# Nanobody binding at an aromatic patch of the KinB signaling pathway activation protein

A tryptophan near the end of a helix marks this site on the KinB signaling pathway activation protein from Bacillales. With a neighboring tyrosine and phenylalanine it forms an aromatic patch, bordered by aliphatic and acidic residues from another helix.

Target sequence: MAVILGLQELQKEKQLKFERRLLRELSIDDMKGRIQRYFGQDFMEVLVEGYFDVAIEAFLLGANYSKFGYYGESVDDVRARCFKEEKFLIDTLFNFILYWREVTANNAFDEGLFYCCEGFVGEWWQDGFKTGEKRYKMKLH

Starting nanobody sequence: QLQLVESGGGLVQAGGSMRLSCAASRNIDRMIVGWHRQAPGKQRELVAKIFRKYTLYADSVKGRFTISRDNTKNTVYLQMNSLKVEDTAVYYCAAFEFRGNKLYWGQGTQVTVSS

The predicted pose of the binder on its target:
Amino acid sequence: MAVILGLQELQKEKQLKFERRLLRELSIDDMKGRIQRYFGQDFMEVLVEGYFDVAIEAFLLGANYSKFGYYGESVDDVRARCFKEEKFLIDTLFNFILYWREVTANNAFDEGLFYCCEGFVGEWWQDGFKTGEKRYKMKLH
Amino acid sequence: QLQLVESGGGLVQAGGSMRLSCAASRNIDRMIVGWHRQAPGKQRELVAKIFRKYTLYADSVKGRFTISRDNTKNTVYLQMNSLKVEDTAVYYCAAFEFRGNKLYWGQGTQVTVSS
Repeated sequence: MAVILGLQELQKEKQLKFERRLLRELSIDDMKGRIQRYFGQDFMEVLVEGYFDVAIEAFLLGANYSKFGYYGESVDDVRARCFKEEKFLIDTLFNFILYWREVTANNAFDEGLFYCCEGFVGEWWQDGFKTGEKRYKMKLH
Repeated sequence: QLQLVESGGGLVQAGGSMRLSCAASRNIDRMIVGWHRQAPGKQRELVAKIFRKYTLYADSVKGRFTISRDNTKNTVYLQMNSLKVEDTAVYYCAAFEFRGNKLYWGQGTQVTVSS
């Protein structure tokens, strides 16, 4: 009983330490630049914290699943493992932007905005995957 | 979950003022919170939204209504001045939770503006 609880707490602490190390490598300037690249002149400064939150979560998602890549799975196969989590982030950012800019009760589906959210999330996921894989290989995990 | 409770509605004469409150059951700092209204026989429409320091208003209420928040009380307010009969509606508080991708609605409070 007590040994099991102690192992769970140690595992949680190791995960938090891993995530903090990864986040130190993120640059606010890099995040802003990528927002500008994917969303362009339609970038909504009021929502910058939402863009940051999604970028961070996508990066950490990729990093947390990178161990499967280290053990031999292709990046595409690993991405398929977390398809639901990635899609949730894409939908979350999409709906966040739509809800803020909505002036009427009903909005038509904006395919262009959706694809921008998909690309943005996907690129951050890939960066996290690469960074996590590198750190896992070096036993910094 | 999030519970939203509106208060402050009632009867007011045209030209008067009223303040609505939306009390949230937990922290709303990272949520877009807004007021919508629905007059009898009409579709629900946006009145105002707030996220952090940023606000957005429907054209019909600009200059007359002010949305604000008190994060220490988890409460959002709608100050309504220079009220008109056409402002008569049920007013609903809504909160969009970024984490979890969820939209929450309150039960509404009636505002009636008499001539």

Residues are numbered sequentially along each chain, not by an antibody scheme. Each trial changed the best nanobody so far, called the parent, and was compared with it. All structures and binding effects were computed, and only experiments could confirm them.

## 1. Binder positions 51 and 96

The first trial put glutamine in place of Phe51 in CDR2 and leucine in place of Phe96 in CDR3. The former ring had rested against target Leu47, Phe96 and Trp100, the latter against target Asn95, Phe96 and Tyr99. Predicted affinity fell sharply, and no reliable complex emerged. Removing two rings from a hydrophobic interface was probably costly, although their shares could not be separated.

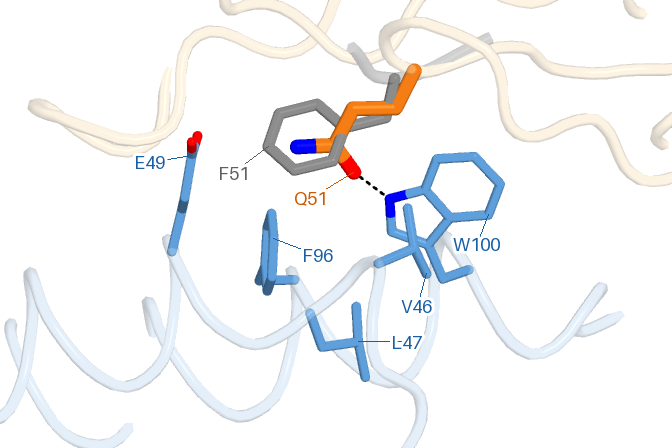
Glutamine (orange) in place of binder Phe51 (gray), with target Leu47, Phe96 and Trp100 in blue. Here and below, any dashes link polar atoms that lie close in one sampled model; the text goes by what most predictions agree on, which may be fewer bonds.

## 2. Binder positions 51 and 101

Tyrosine in place of Phe51 was paired with leucine in place of Asn101, which had touched target Phe88 and Thr92 and hydrogen-bonded to target Asn95. The pair was computed to be strongly unfavorable and left the binding geometry uncertain. Leucine's side chain cannot form that hydrogen bond, but either change could have been responsible.

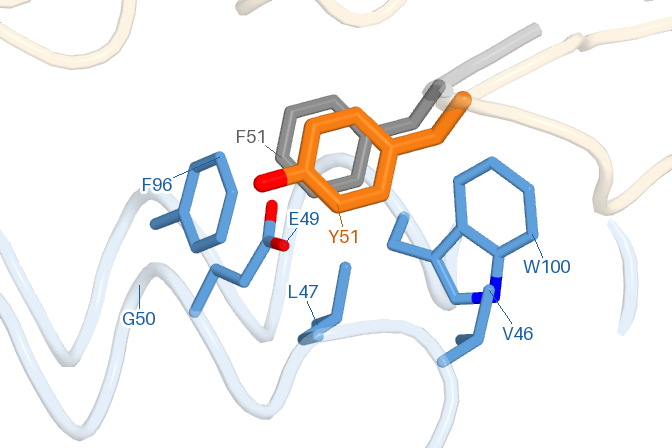
Tyrosine in place of binder Phe51, beside target Val46, Leu47, Phe96 and Trp100.

## 3. Binder position 96

Methionine was tried in place of Phe96, the binder ring lying against target Asn95, Phe96 and Tyr99. The change was predicted to impair binding. Methionine reached the same three residues, so lost partners did not explain the result; a flexible chain may have fitted the aromatic surface less well than a flat ring.

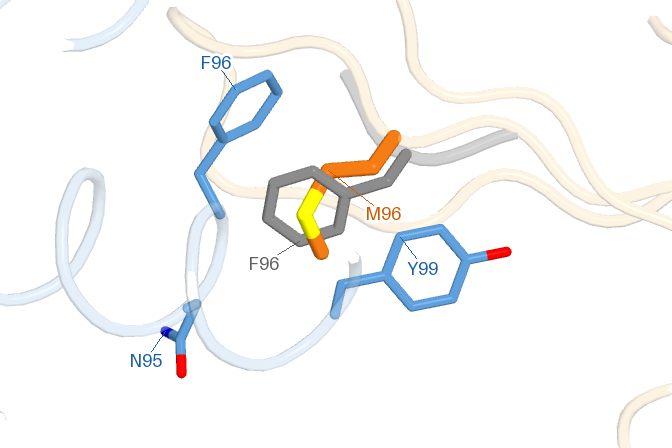
Methionine in place of binder Phe96, with target Asn95, Phe96 and Tyr99.

## 4. Binder position 30

Asparagine was introduced in place of Arg30, a CDR1 residue that had formed a salt bridge with target Asp53. Predicted affinity fell. The short, neutral side chain found no lasting partner, and losing the charge pair apparently outweighed a new contact between binder Leu46 and target Val103.

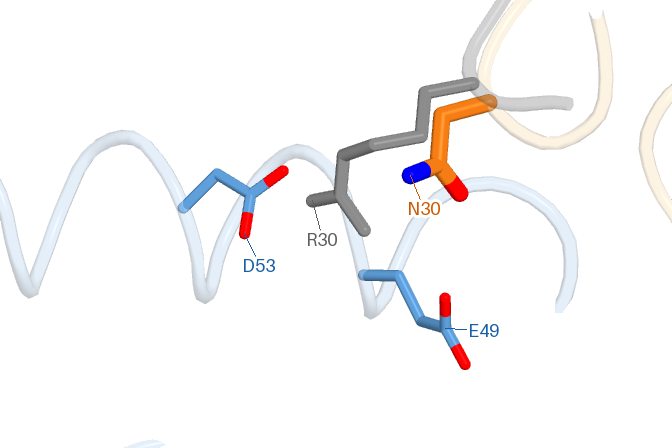
Asparagine in place of binder Arg30, with target Glu49 and Asp53.

## 5. Binder position 51

Tyrosine in place of Phe51 was now tested alone, adding a hydroxyl to the ring that met target Leu47, Phe96 and Trp100. This was computed to be unfavorable. All three contacts persisted, but the hydroxyl may have been costly to bury among nonpolar neighbors. The loss was smaller than in trial 2, suggesting that replacing binder Asn101 had done additional harm there.

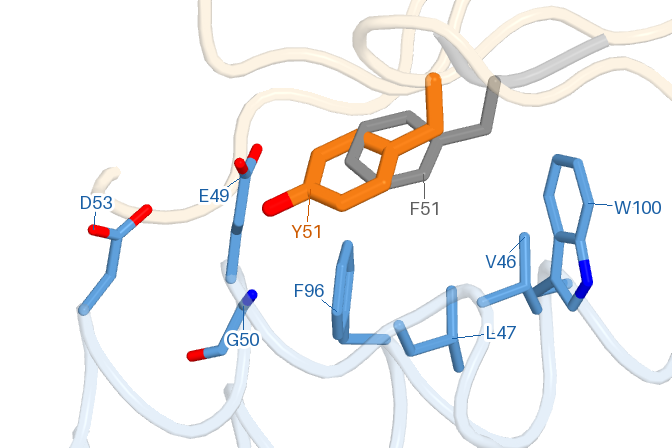
Tyrosine in place of binder Phe51, with target Leu47, Gly50, Asp53, Phe96 and Trp100.

## 6. Binder position 54

This trial put arginine in place of Tyr54, whose CDR2 ring had leaned on target Val46 and Trp100. The change was predicted to impair binding severely, and the nanobody could not be placed with confidence. Despite the target's nearby acidic residues, this position seemed better served by a ring than by a positive charge.

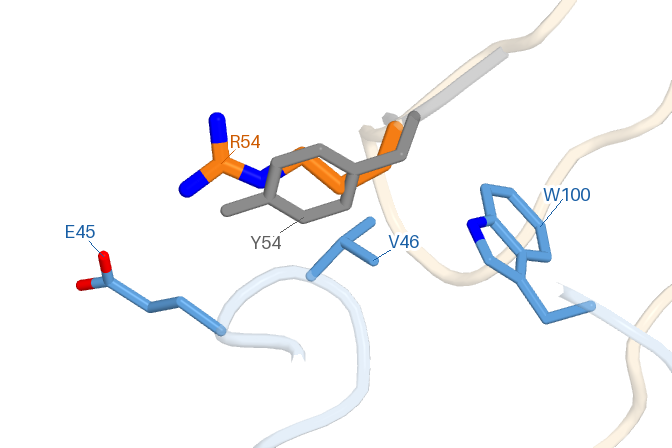
Arginine in place of binder Tyr54, with target Glu45, Val46 and Trp100.

## 7. Binder position 51

Valine in place of Phe51 brought a small, branched side chain to the position contacting target Leu47, Phe96 and Trp100. Predicted affinity fell steeply, with no dependable model of the complex. Hydrophobicity alone appeared insufficient, perhaps because valine was too short to reach the surface the ring had covered.

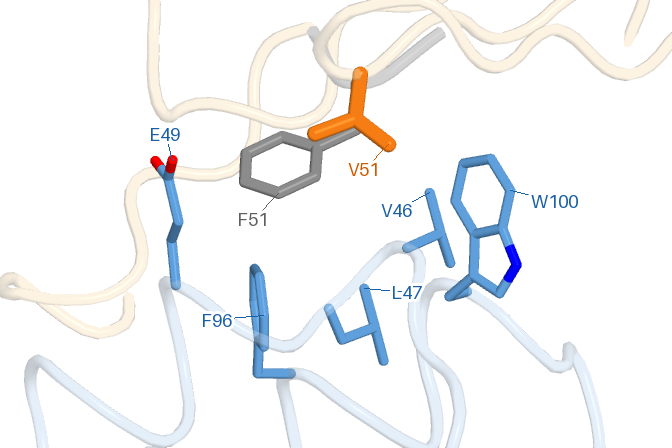
Valine in place of binder Phe51, with target Leu47, Phe96 and Trp100.

## 8. Binder positions 32 and 51

Valine in place of Ile32 accompanied glutamine in place of Phe51. Both original residues had touched target Phe96 and Trp100, and the isoleucine also met target Tyr99. The combination was computed to be highly unfavorable, and no bound arrangement was convincing. Glutamine, shared with trial 1, was a plausible cause, but neither change was tested alone.

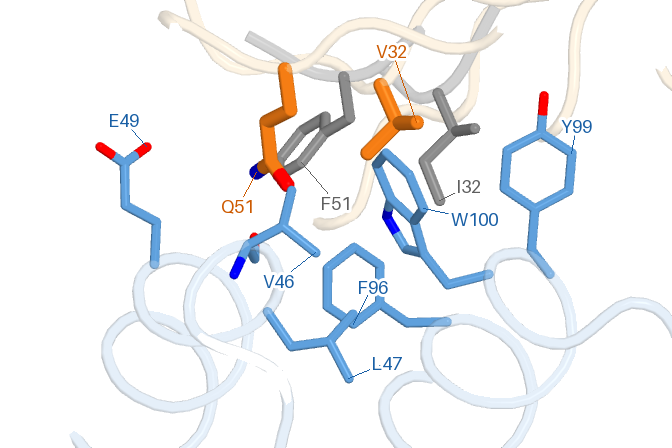
Valine in place of binder Ile32 and glutamine in place of binder Phe51, with target Phe96, Tyr99 and Trp100.

## 9. Binder positions 32 and 98

Phenylalanine in place of Ile32 was combined with isoleucine in place of Phe98. Ile32 had faced the aromatic patch, while Phe98 in CDR3 had lain against target Gly50, Asp53, Val54, Thr92 and Phe96. A large fall in predicted affinity followed, leaving no trustworthy contacts to inspect. Crowding at position 32 and a poor fit at position 98 were both possible.

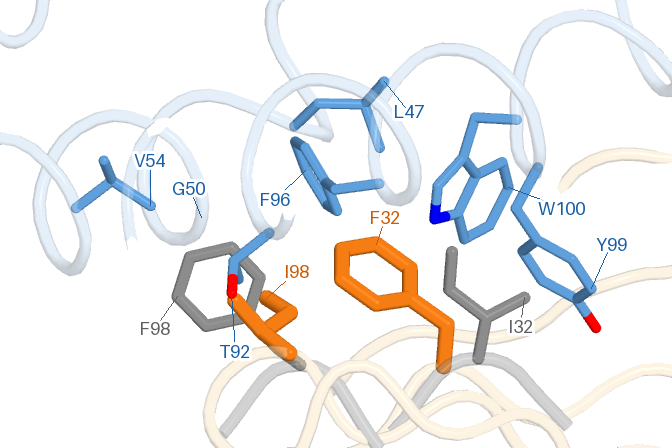
Phenylalanine in place of binder Ile32 and isoleucine in place of binder Phe98, with target Val54, Phe96, Tyr99 and Trp100.

## 10. Binder position 100

Serine was tried in place of Gly100, which had only grazed target Phe88. Predicted affinity was essentially unchanged, and the starting design remained the parent. Serine made the same marginal contact, as might be expected at the rim of an interface. Binder Leu46 again met target Val103, without evident benefit.

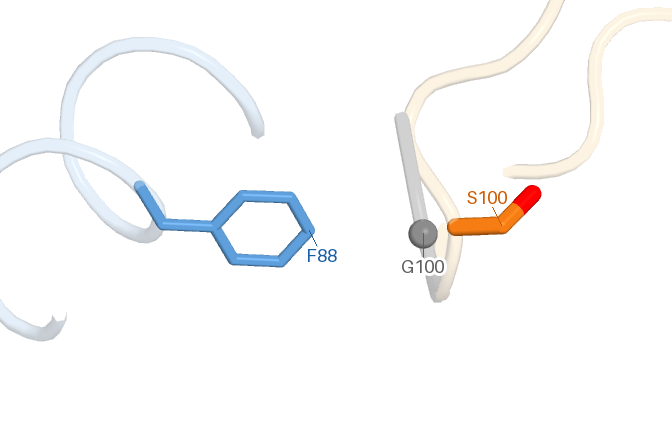
Serine in place of binder Gly100, near target Phe88.

## 11. Binder position 98

Leucine was introduced in place of Phe98, which had spanned target Gly50, Asp53 and Val54 on one helix and Thr92 and Phe96 on the other. Predicted affinity rose, and this design became the parent. Leucine kept all five partners and may have settled more easily between the helices. Binder Leu46 also touched target Val103, although that contact had appeared before without improvement.

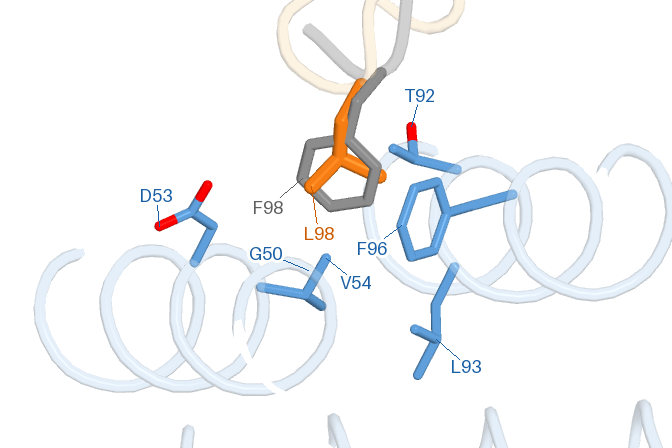
Leucine in place of binder Phe98, among target Gly50, Asp53, Val54, Thr92 and Phe96.

## 12. Binder positions 34 and 51

Threonine in place of Gly34 was paired with leucine in place of Phe51. The glycine had made no consistent target contact, whereas the ring in this parent touched target Val46, Leu47, Phe96 and Trp100. Together the changes were predicted to improve binding greatly, and both were carried forward.

Thr34 lay against target Tyr99 and hydrogen-bonded to it. Leu51 kept the ring's partners except Leu47, and binder Lys49 gained a hydrogen bond to the backbone of target Trp100. Threonine plausibly filled unused space, while leucine offered more nonpolar reach than valine, but neither could be credited separately.

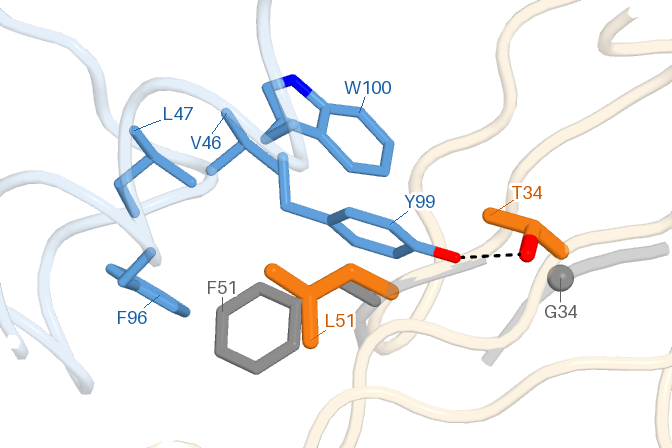
Threonine in place of binder Gly34 and leucine in place of binder Phe51, with target Val46, Phe96, Tyr99 and Trp100.

## 13. Binder position 96

Tryptophan in place of Phe96 enlarged the binder ring that contacted target Asn95, Phe96 and Tyr99. The change was computed to be strongly unfavorable and was discarded. Tryptophan retained Asn95 and Tyr99 but lost target Phe96, and binder Asn101 no longer nestled against target Asn95. The larger ring probably could not sit in the same way and disturbed its neighbor.

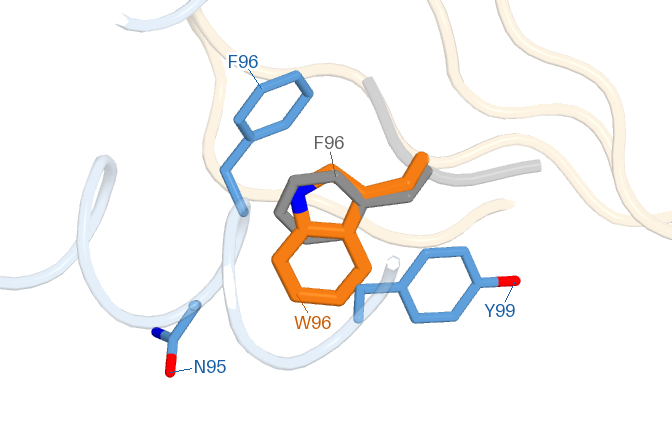
Tryptophan in place of binder Phe96, with target Asn95, Phe96 and Tyr99.

## 14. Binder position 56

Isoleucine was tried in place of Leu56, a CDR2 residue resting on target Trp100. It was predicted to improve binding and joined the parent. Isoleucine kept that contact, while binder Arg52 gained a hydrogen bond to the backbone of target Glu45. The different branching may have adjusted how the loop sat against the target.

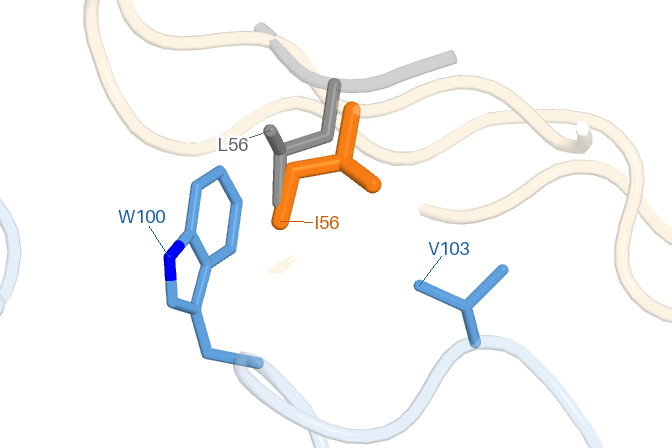
Isoleucine in place of binder Leu56, with target Trp100 and Val103.

## 15. Binder position 34

This trial put tyrosine in place of Thr34, which had both touched and hydrogen-bonded to target Tyr99. Predicted affinity fell sharply, so threonine was retained. The new ring still contacted Tyr99 and bonded to its backbone, but binder His36 lost its hydrogen bond to that residue and binder Leu103 lost contact with it. The added bulk likely disrupted the fit around the target's tyrosine.

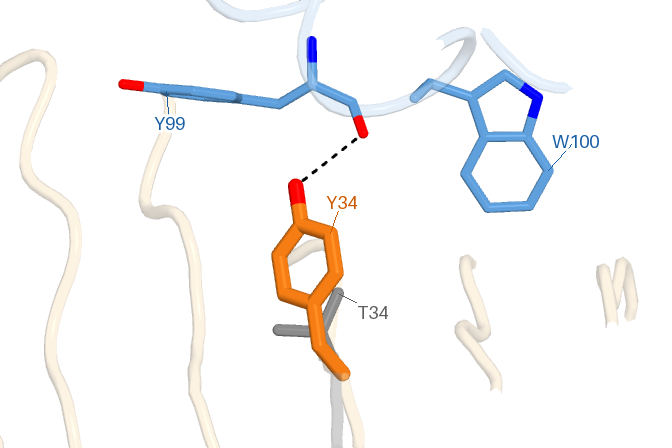
Tyrosine in place of binder Thr34, with target Tyr99 and Trp100.

## The resulting design and the target's preferences

The best design came from trial 14. It carried threonine in place of Gly34, leucine in place of both Phe51 and Phe98, and isoleucine in place of Leu56. Its predicted affinity was far above that of the starting nanobody, and its interface was modelled with confidence.

Final nanobody sequence: QLQLVESGGGLVQAGGSMRLSCAASRNIDRMIVTWHRQAPGKQRELVAKILRKYTIYADSVKGRFTISRDNTKNTVYLQMNSLKVEDTAVYYCAAFELRGNKLYWGQGTQVTVSS

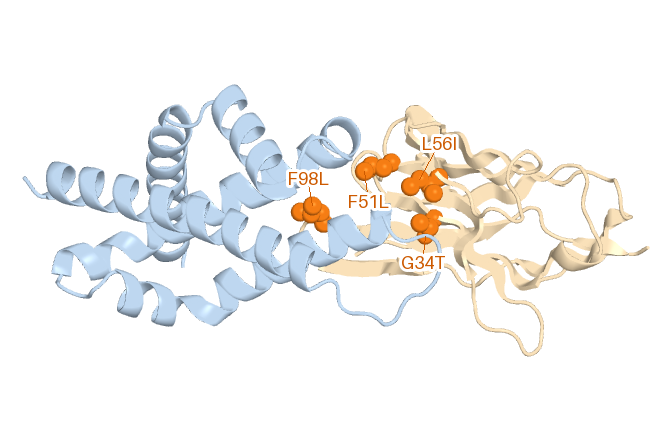
The final complex, with the target pale blue, the binder pale orange and the changed side chains as orange spheres.

The predictions favored a binder that closely surrounded target Phe96, Tyr99 and Trp100. Binder Ile32 touched all three, and Leu51, Tyr54 and Ile56 gathered around the tryptophan. Phenylalanine suited binder position 96 better than methionine or tryptophan, leucine was preferred at 98 and isoleucine at 56, and threonine at 34 was favored together with leucine at 51.

Polar contacts framed this core. Binder Thr34 and His36 hydrogen-bonded to target Tyr99, binder Lys49 and Arg52 to the target backbone, and binder Asn101 to target Asn95. Arginine was favored at binder position 30, where it paired with target Glu49 and Asp53.

The predictions argued against neutralizing that charge, placing arginine at binder position 54, or giving position 51 a short side chain or a polar group. They also disfavored bulkier rings at binder positions 34 and 96, suggesting that this surface rewarded a close fit more than added size.